Researcher: This site poses a problem of mixed chemistry: its helices set acidic and basic side chains beside nonpolar ones, so a binder has to cover carbon surface while leaving charges with partners or water. The target is a bacterial IrrE N-terminal-like domain-containing protein, and the binder is an antibody Fv.

Target sequence: MDQKYLLQAFEDLVQKLSIDLRYEKGDFSGGLCQMPNKTVLIINSKLPLEQKIRLIARELSHLKLNHIYIRPALRELIAEANRGN

Starting Fv: VH: QVQLVESGGGVVQPGRSLRLSCAASGFPIKDYFMHWVRQAPGKGLEWVAVITKYLGSTYYTDSVKGRFTISRDNSKNTLYLQMNTLRAEDTAVYYCARDNFIVDEESYTYMDVWGKGTTVTVSS VL: DIQMTQSPSSLSASVGDRVTITCRASQSIGTNLNWYQQKPGKAPKLLIYAASSLASGVPSRFSGSGSGTDFTLTISSLQPEDFATYYCQQSYNFPLTFGGGTKVEIK

The predicted pose of the binder on its target:
């Protein structure tokens, strides 16, 4: 699967989950941040494409997503990341 | 037919290195989680390492972290275990195993295909 | 790390006996529990995955049950080819861990 396509599919999923996706520069990888009125996913914009995908899959693996439809390829990546938690 | 064949075992002195290979046939290793599991003489099974199929993430049992490296070469359909700084307690039969990672309503992992093993003996 | 405690460590049984082996996880693992059979000098063989699902080609006399922390492997009528060592293994999180094994011997 094309990694650019996969990242875009994850970004679309994050938006579907009403999570505010932000790319920022800094000395961090990123993560989910819970706020009083929204959830934000911050990703270091300088991460390689592959590492952005791993980060998103790992952060989403902490959420309960059984109640929504997720594209099979994305659900597999999230499930794989969950095994490392 | 699906098959795994380990090689590269032998007798080595403590502190030396050894590289194990696991040649897969009948399936592409890139599509599975691949594991190394070892068994010391007269002892039970001990999980050693995994490389995951989509993310290629690697995980290790604590006793081998920093010394062992799992890797794969998809073009050769071969899994590797690089074992550095070998110790007497690393003496075991080493198995490679295919993990049939399935995602349905829930996810399942289980090692459904195993090699015959290769023996590593670390002694002075 | 999730510790797997398996009991008994060994048992003696006759052909035709009902055999029960138990496995306990140090934390809840849902149904993420597999069972393997190993004969001397051979590689392990998958018997049960997801606590109760029979692997392809495994005889129906083998069954698994349990969820959470307590799991059981049952052989309803022991056959000569079932004398082996049995291992449980949690598949919940890395590092994966096995039980200590249960050796089933001829009485």

Where do they meet?

Modeller: Every structure and outcome here is a computed prediction, untested by experiment. H: and L: mark the heavy and light chains, each numbered sequentially, and target residues have no prefix. CDR-H2 lies against R54, E76, L77 and E80, CDR-H3 runs from R75 to R83, and the light chain hydrogen-bonds to R83. Each trial mutates the template, meaning the best design so far.

Researcher: What happens with H:Y54R, H:S107D and H:Y108F?

Modeller: The trial is computed to be strongly unfavorable, and no reliable binding mode emerges. In the template, H:Y54 hydrogen-bonds to E76 and lies against L77, while H:S107 hydrogen-bonds to R83. The new charges look complementary, but arginine may cover L77 poorly. H:Y108 only grazes R83.

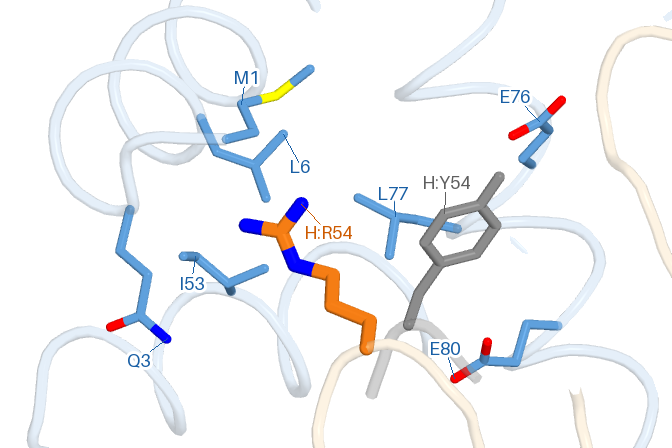
H:Y54R is overlaid on the template pose near E76, L77 and E80, with the old side chain gray, the new one orange and target residues blue. Dashes in these pictures mark polar contacts in a single prediction; a bond that most other predictions lack is treated as absent in the text.

Researcher: And H:V103I with H:E105M, both in CDR-H3?

Modeller: That pair is computed to be very unfavorable, leaving the placement uncertain. H:V103 rests on R75 and E76, where an extra carbon might crowd the helix. H:E105 has no persistent contact, so the contacts say little about its replacement.

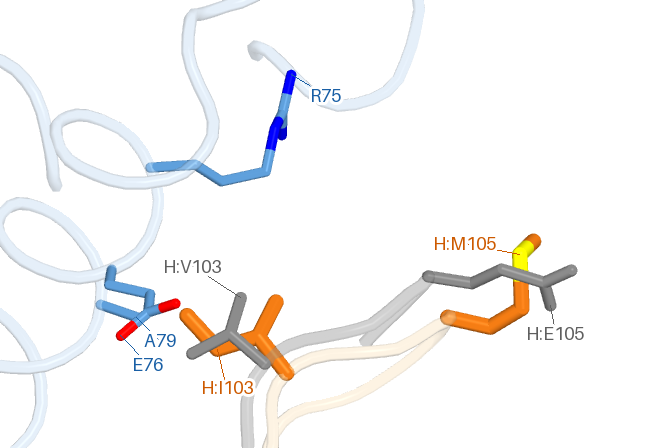
H:V103I and H:E105M appear with R75, E76 and A79.

Researcher: How about H:Y32H, H:S57D, H:F101T and L:F94Y?

Modeller: Strongly unfavorable, as computed, with no dependable pose. In the template, H:S57 hydrogen-bonds to R54, H:F101 covers A79 and E80, and L:F94 holds R83 through backbone bonding and packing. H:Y32 makes no lasting contact. With several parts of the interface changed, no single mutation can be blamed.

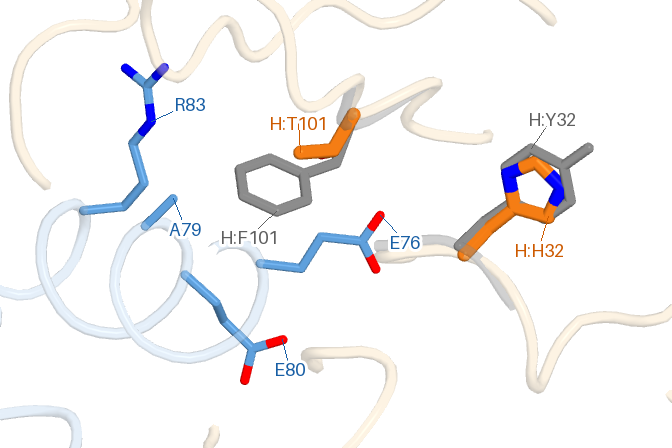
H:F101T and H:Y32H are overlaid on the template pose near E76, A79 and E80.

Researcher: What about H:Y54F, H:F101P, H:Y108W and L:S91D?

Modeller: These are computed to be highly unfavorable, and the Fv finds no clear position. Phenylalanine lacks the hydroxyl that H:Y54 offers E76, proline may distort CDR-H3, and tryptophan enlarges a marginal residue. L:S91 binds R83 through its backbone, so aspartate need not add a salt bridge.

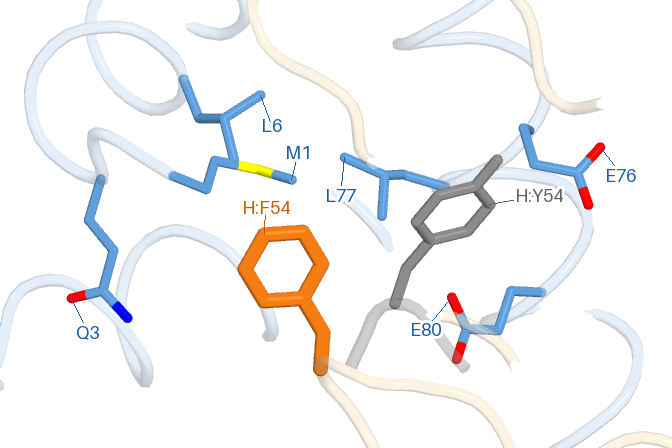
H:Y54F is shown with E76, L77 and E80.

Researcher: Suppose the mutations are H:F33L, H:S57G, H:F101Y and H:Y108N.

Modeller: The computed effect is again strongly unfavorable, without a trustworthy pose. H:F33 in CDR-H1 and H:F101 both lie against E80, so altering them together may spoil that fit. Glycine also removes the hydroxyl that H:S57 presents to R54.

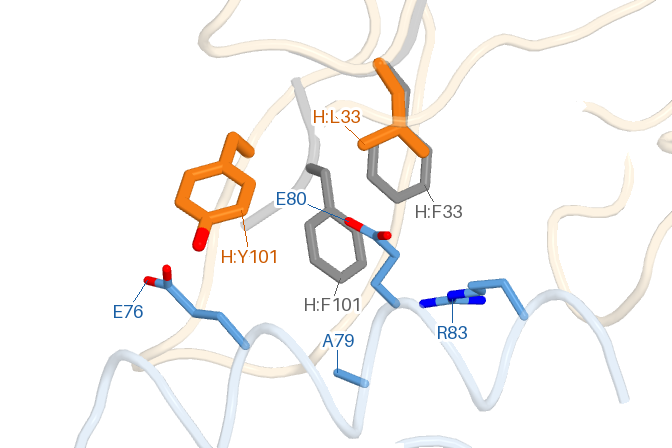
H:F101Y and H:F33L are overlaid on the template pose near A79 and E80.

Researcher: What do L:Y92V and L:F94L do in CDR-L3?

Modeller: They are computed to be very unfavorable, and the docking becomes uncertain. Both original residues hydrogen-bond to R83 through their backbones. Smaller side chains could keep those bonds in principle, so the rings may matter for shaping the loop or, at L:F94, for covering R83.

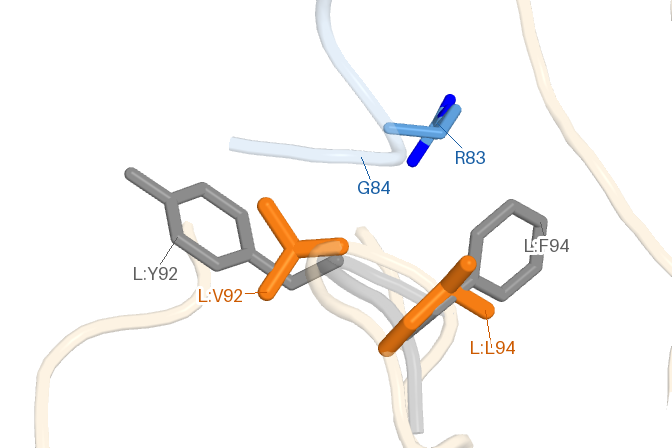
L:F94L and L:Y92V are overlaid on the template pose beside R83 and G84.

Researcher: Take H:F101T, L:S91I and L:N93K.

Modeller: This combination is computed to be favorable and becomes the template. H:T101 touches E76, whereas the phenylalanine covered A79 and E80. L:I91 keeps the backbone bond to R83. Where L:N93 hardly reached the target, L:K93 hydrogen-bonds to the N82 backbone and lies along R83, plausibly helped by its length. Elsewhere, H:L55 gains Q3 and E50, H:S57 gains a bond to E80, and H:S107 loses one to R83. H:F101T also appeared in an unfavorable trial, so the credit belongs to the set.

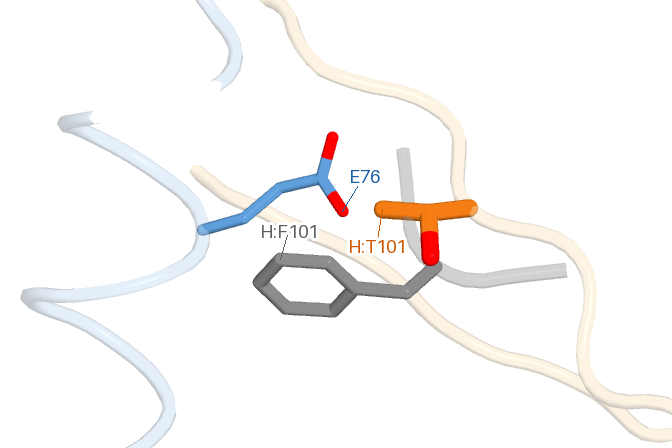
H:F101T is shown near E76, with the old binder overlaid on the new pose.

Researcher: What comes of H:K53R and H:Y54L in CDR-H2?

Modeller: The pair is computed to be favorable, and both carry forward. H:R53 keeps the lysine's salt bridge to E76 and adds packing against it. H:L54 gives up the tyrosine's hydrogen bond to E76 but still covers A73, E76 and L77, and now reaches M1. This suggests a useful division of labor, with arginine meeting the charge and leucine the nonpolar patch. H:F33 gains contact with E76 as H:T101 and H:V103 lose it, and H:L55 leaves E50.

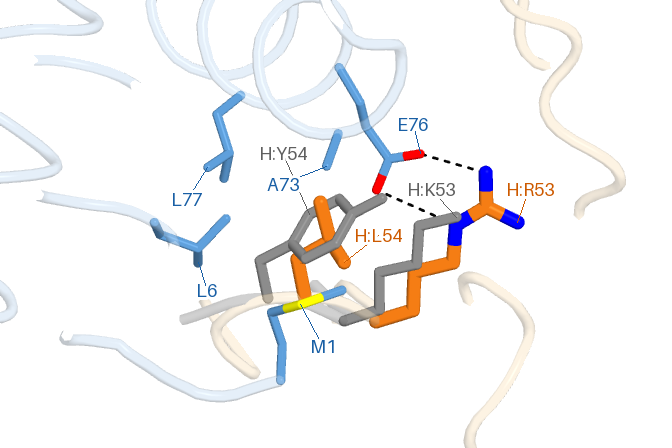
H:Y54L and H:K53R appear with M1, A73, E76 and L77.

Researcher: And H:L54R, H:L55F, H:S57R and L:F94D?

Modeller: That trial is computed to be strongly unfavorable, and the Fv moves to another surface. H:R54 meets Q15, H:F55 lies on E11, L21 and Y23, and H:R57 pairs with E11. L:D94 pairs with K4 but sits near the like charge of D2. These new salt bridges apparently cannot replace the leucines' packing around L77 and the hold on R83.

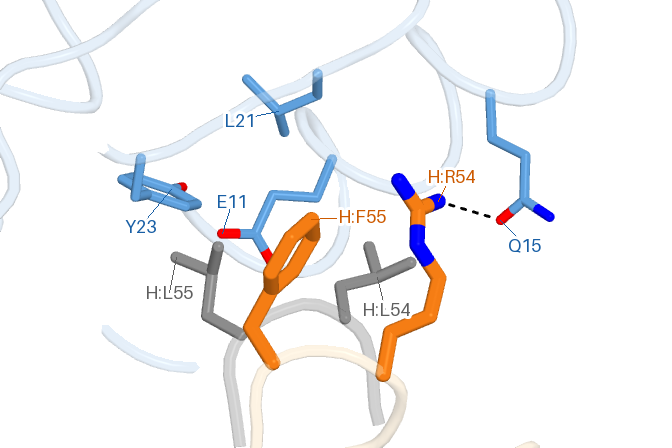
H:L55F and H:L54R are shown with E11, Q15, L21 and Y23, with the old binder overlaid on the new pose.

Researcher: How do H:S57Y, H:Y59H and L:F94Q fare?

Modeller: They are computed to be highly unfavorable, with no credible pose. In the template, H:S57 hydrogen-bonds to R54 and E80, and H:Y59 to E80. A bulky tyrosine may not fit the serine's place, histidine has less reach than H:Y59, and glutamine removes the ring against R83.

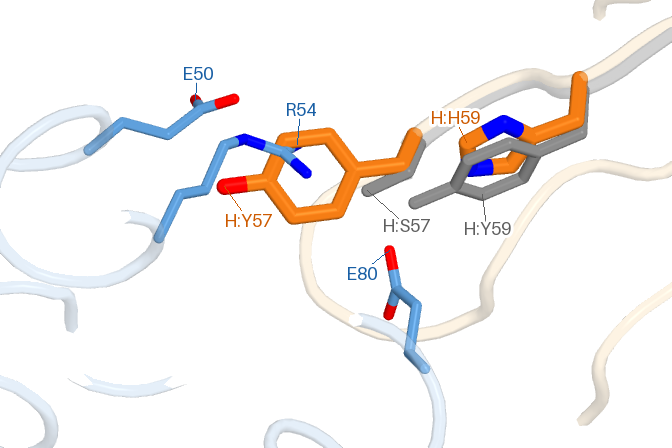
H:S57Y and H:Y59H are overlaid on the template pose near E50, R54 and E80.

Researcher: Consider H:L55R, H:Y59K, H:T109I and L:L96I.

Modeller: The set is computed to be very unfavorable, and its placement is unresolved. H:L55 nestles against Q3, R54 and L77, so arginine there would bring a positive charge close to the target's R54. Lysine replaces the H:Y59 ring that meets E80. The other two positions have little or no target contact.

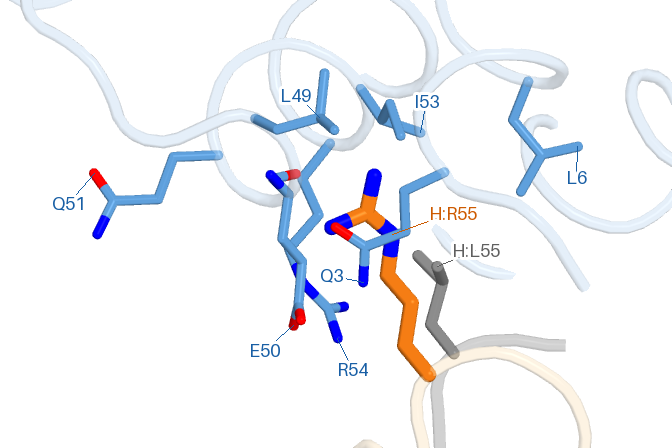
H:L55R is overlaid on the template pose among Q3, E50, I53 and R54.

Researcher: What about H:F33P, H:G56S, H:E105G and H:S107A?

Modeller: Together they are computed to be favorable, and all enter the template. H:P33 only brushes E76, where the phenylalanine packed, and H:S56, like the glycine, makes no steady contact. H:G105 retains the backbone bond to R75, but H:A107 loses the one to R83. H:T101 regains E76, while H:D104 loses its backbone bond to R75. These contacts do not explain the gain, though a change in loop shape might.

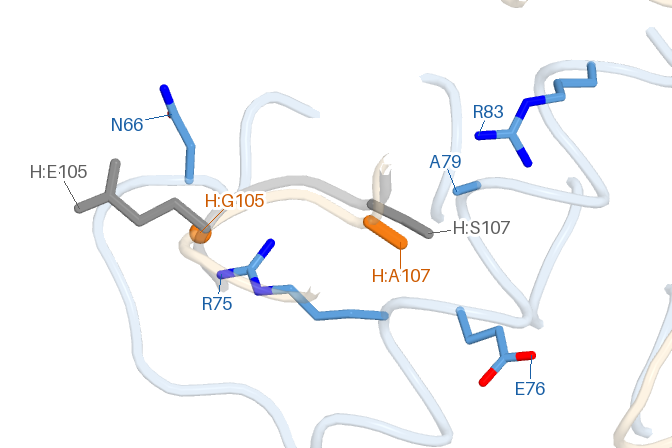
H:S107A and H:E105G appear with N66, R75, A79 and R83.

Researcher: Then H:R53Y, H:L55F and L:K93Y?

Modeller: Strongly unfavorable is the computed outcome, with no convincing pose. Tyrosines cannot reproduce the H:R53 salt bridge to E76 and may not match the L:K93 bond to N82. H:L55 now fits among Q3, I53, R54 and L77, where a rigid ring may be awkward.

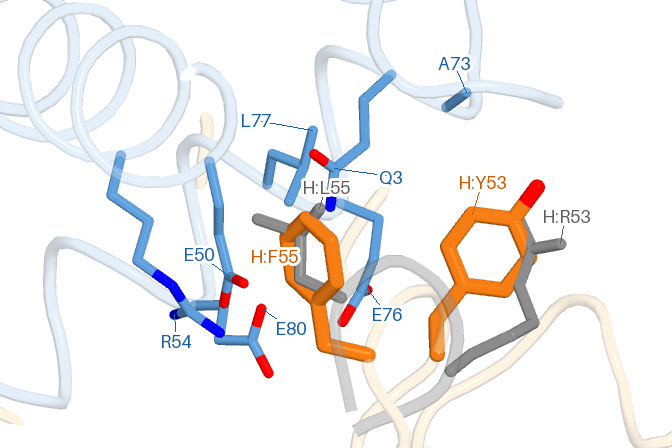
H:L55F and H:R53Y are shown with Q3, R54, E76 and L77.

Researcher: What follows from H:T52R, H:G105H, H:T109S and L:Y92M?

Modeller: They are computed to be very unfavorable, despite added contacts. H:R52 keeps the threonine's packing on E80 and forms a salt bridge with it. H:H105 keeps the backbone bond to R75 and reaches N66. The other two positions remain at the fringe of R83. The contacts leave the loss unexplained, although burying charge or fitting larger residues can carry a cost.

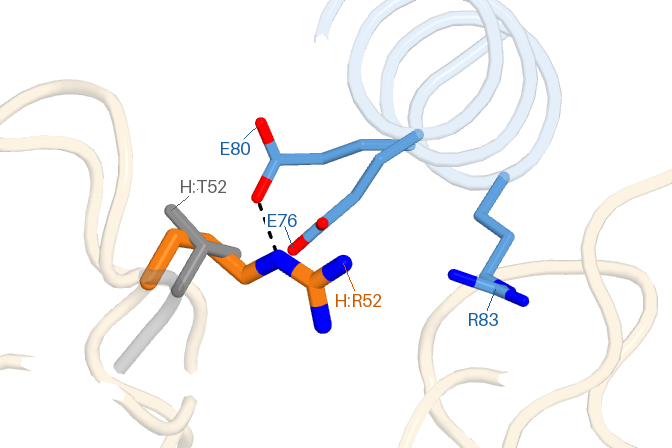
H:T52R appears with E76, E80 and R83.

Researcher: And L:F94L with L:L96M?

Modeller: This is computed to be unfavorable, though less severely. L:L94 preserves both the backbone bond and the packing with R83, and L:M96 packs on R83 where leucine only skimmed it. A flat ring may suit arginine better than leucine does, but the methionine could also be responsible.

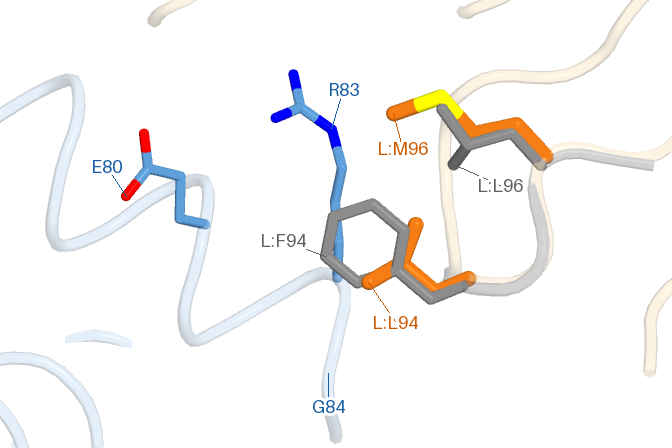
L:F94L and L:L96M are shown with E80, R83 and G84.

Researcher: How about H:R53S, H:L54M, H:V103F and L:F94D?

Modeller: The computed result is highly unfavorable, and no pose is well supported. Serine gives up the salt bridge to E76, and aspartate removes the ring at R83. Methionine changes the fit around L77, while phenylalanine may crowd P72 and R75, where H:V103 sits.

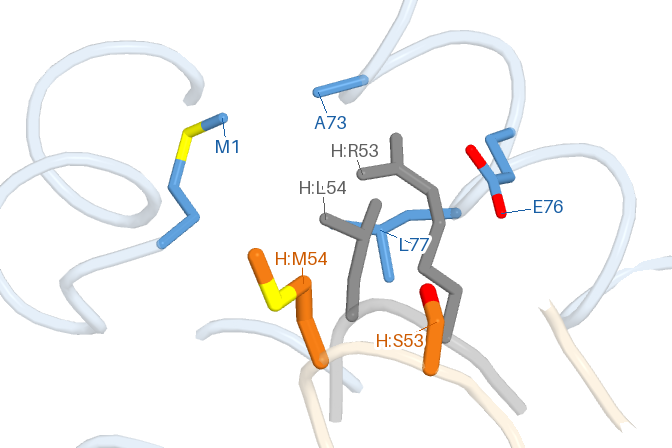
H:L54M and H:R53S are overlaid on the template pose near M1, A73, E76 and L77.

Researcher: What happens with H:T52I, H:R53K, H:S57A and L:F94L?

Modeller: Conservative as they look, they are computed to be strongly unfavorable, with no reliable placement. Isoleucine puts a purely nonpolar group against E80, and alanine cannot make the H:S57 bond to R54. Lysine paired with E76 in an earlier template, so it is not an obvious culprit. The ring at R83 is lost again.

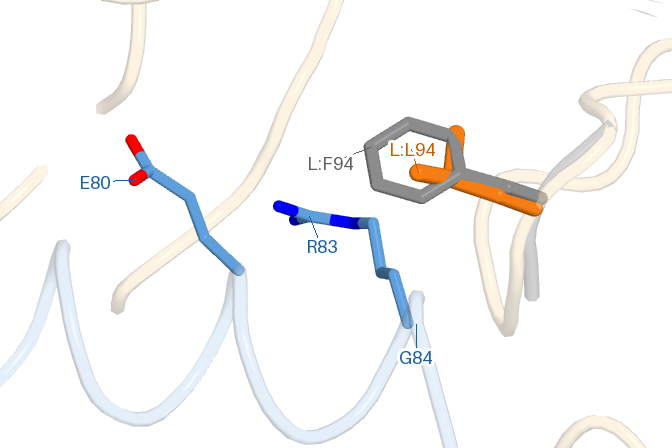
L:F94L is overlaid on the template pose beside E80, R83 and G84.

Researcher: Which design is best overall?

Modeller: The template carrying H:F33P, H:K53R, H:Y54L, H:G56S, H:F101T, H:E105G, H:S107A, L:S91I and L:N93K. It is computed to be far more favorable than the start, with a confidently predicted interface.

Final Fv: VH: QVQLVESGGGVVQPGRSLRLSCAASGFPIKDYPMHWVRQAPGKGLEWVAVITRLLSSTYYTDSVKGRFTISRDNSKNTLYLQMNTLRAEDTAVYYCARDNTIVDGEAYTYMDVWGKGTTVTVSS VL: DIQMTQSPSSLSASVGDRVTITCRASQSIGTNLNWYQQKPGKAPKLLIYAASSLASGVPSRFSGSGSGTDFTLTISSLQPEDFATYYCQQIYKFPLTFGGGTKVEIK

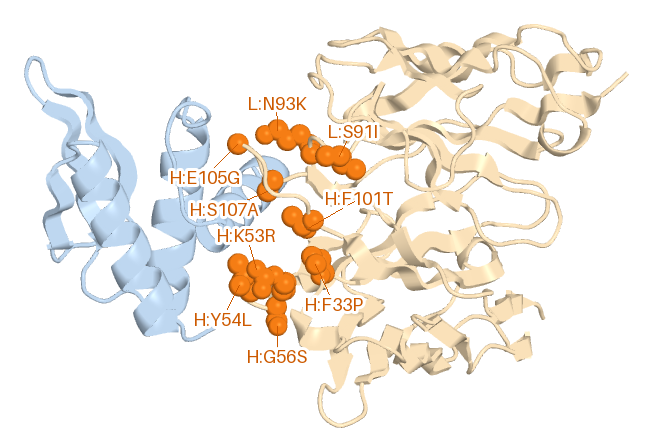
The final complex shows the target in pale blue, the binder in pale orange and side chains that differ from the start as orange spheres.

Researcher: So what does this target want from a binder?

Modeller: The predictions favor a CDR-H2 that matches both charge and nonpolar surface: arginine at H:53 for E76, and leucines at H:54 and H:55 over M1, Q3, I53, A73 and L77. Small hydroxyl-bearing residues flank them, H:T52 against E80 and H:S57 bonding to R54. In CDR-H3 they favor compact H:T101 and H:V103 against P72, R75 and E76, with the H:G105 backbone bonding to R75. In CDR-L3, L:I91 and L:F94 hold R83 through their backbones, the phenylalanine ring covers it, and L:K93 reaches the N82 backbone.

They argue against arginine at H:54 or H:55, a ring at H:55, replacing H:S57 or L:F94, and adding charges merely because an opposite charge is nearby. Every mutation came with others, so these preferences are inferences from combinations.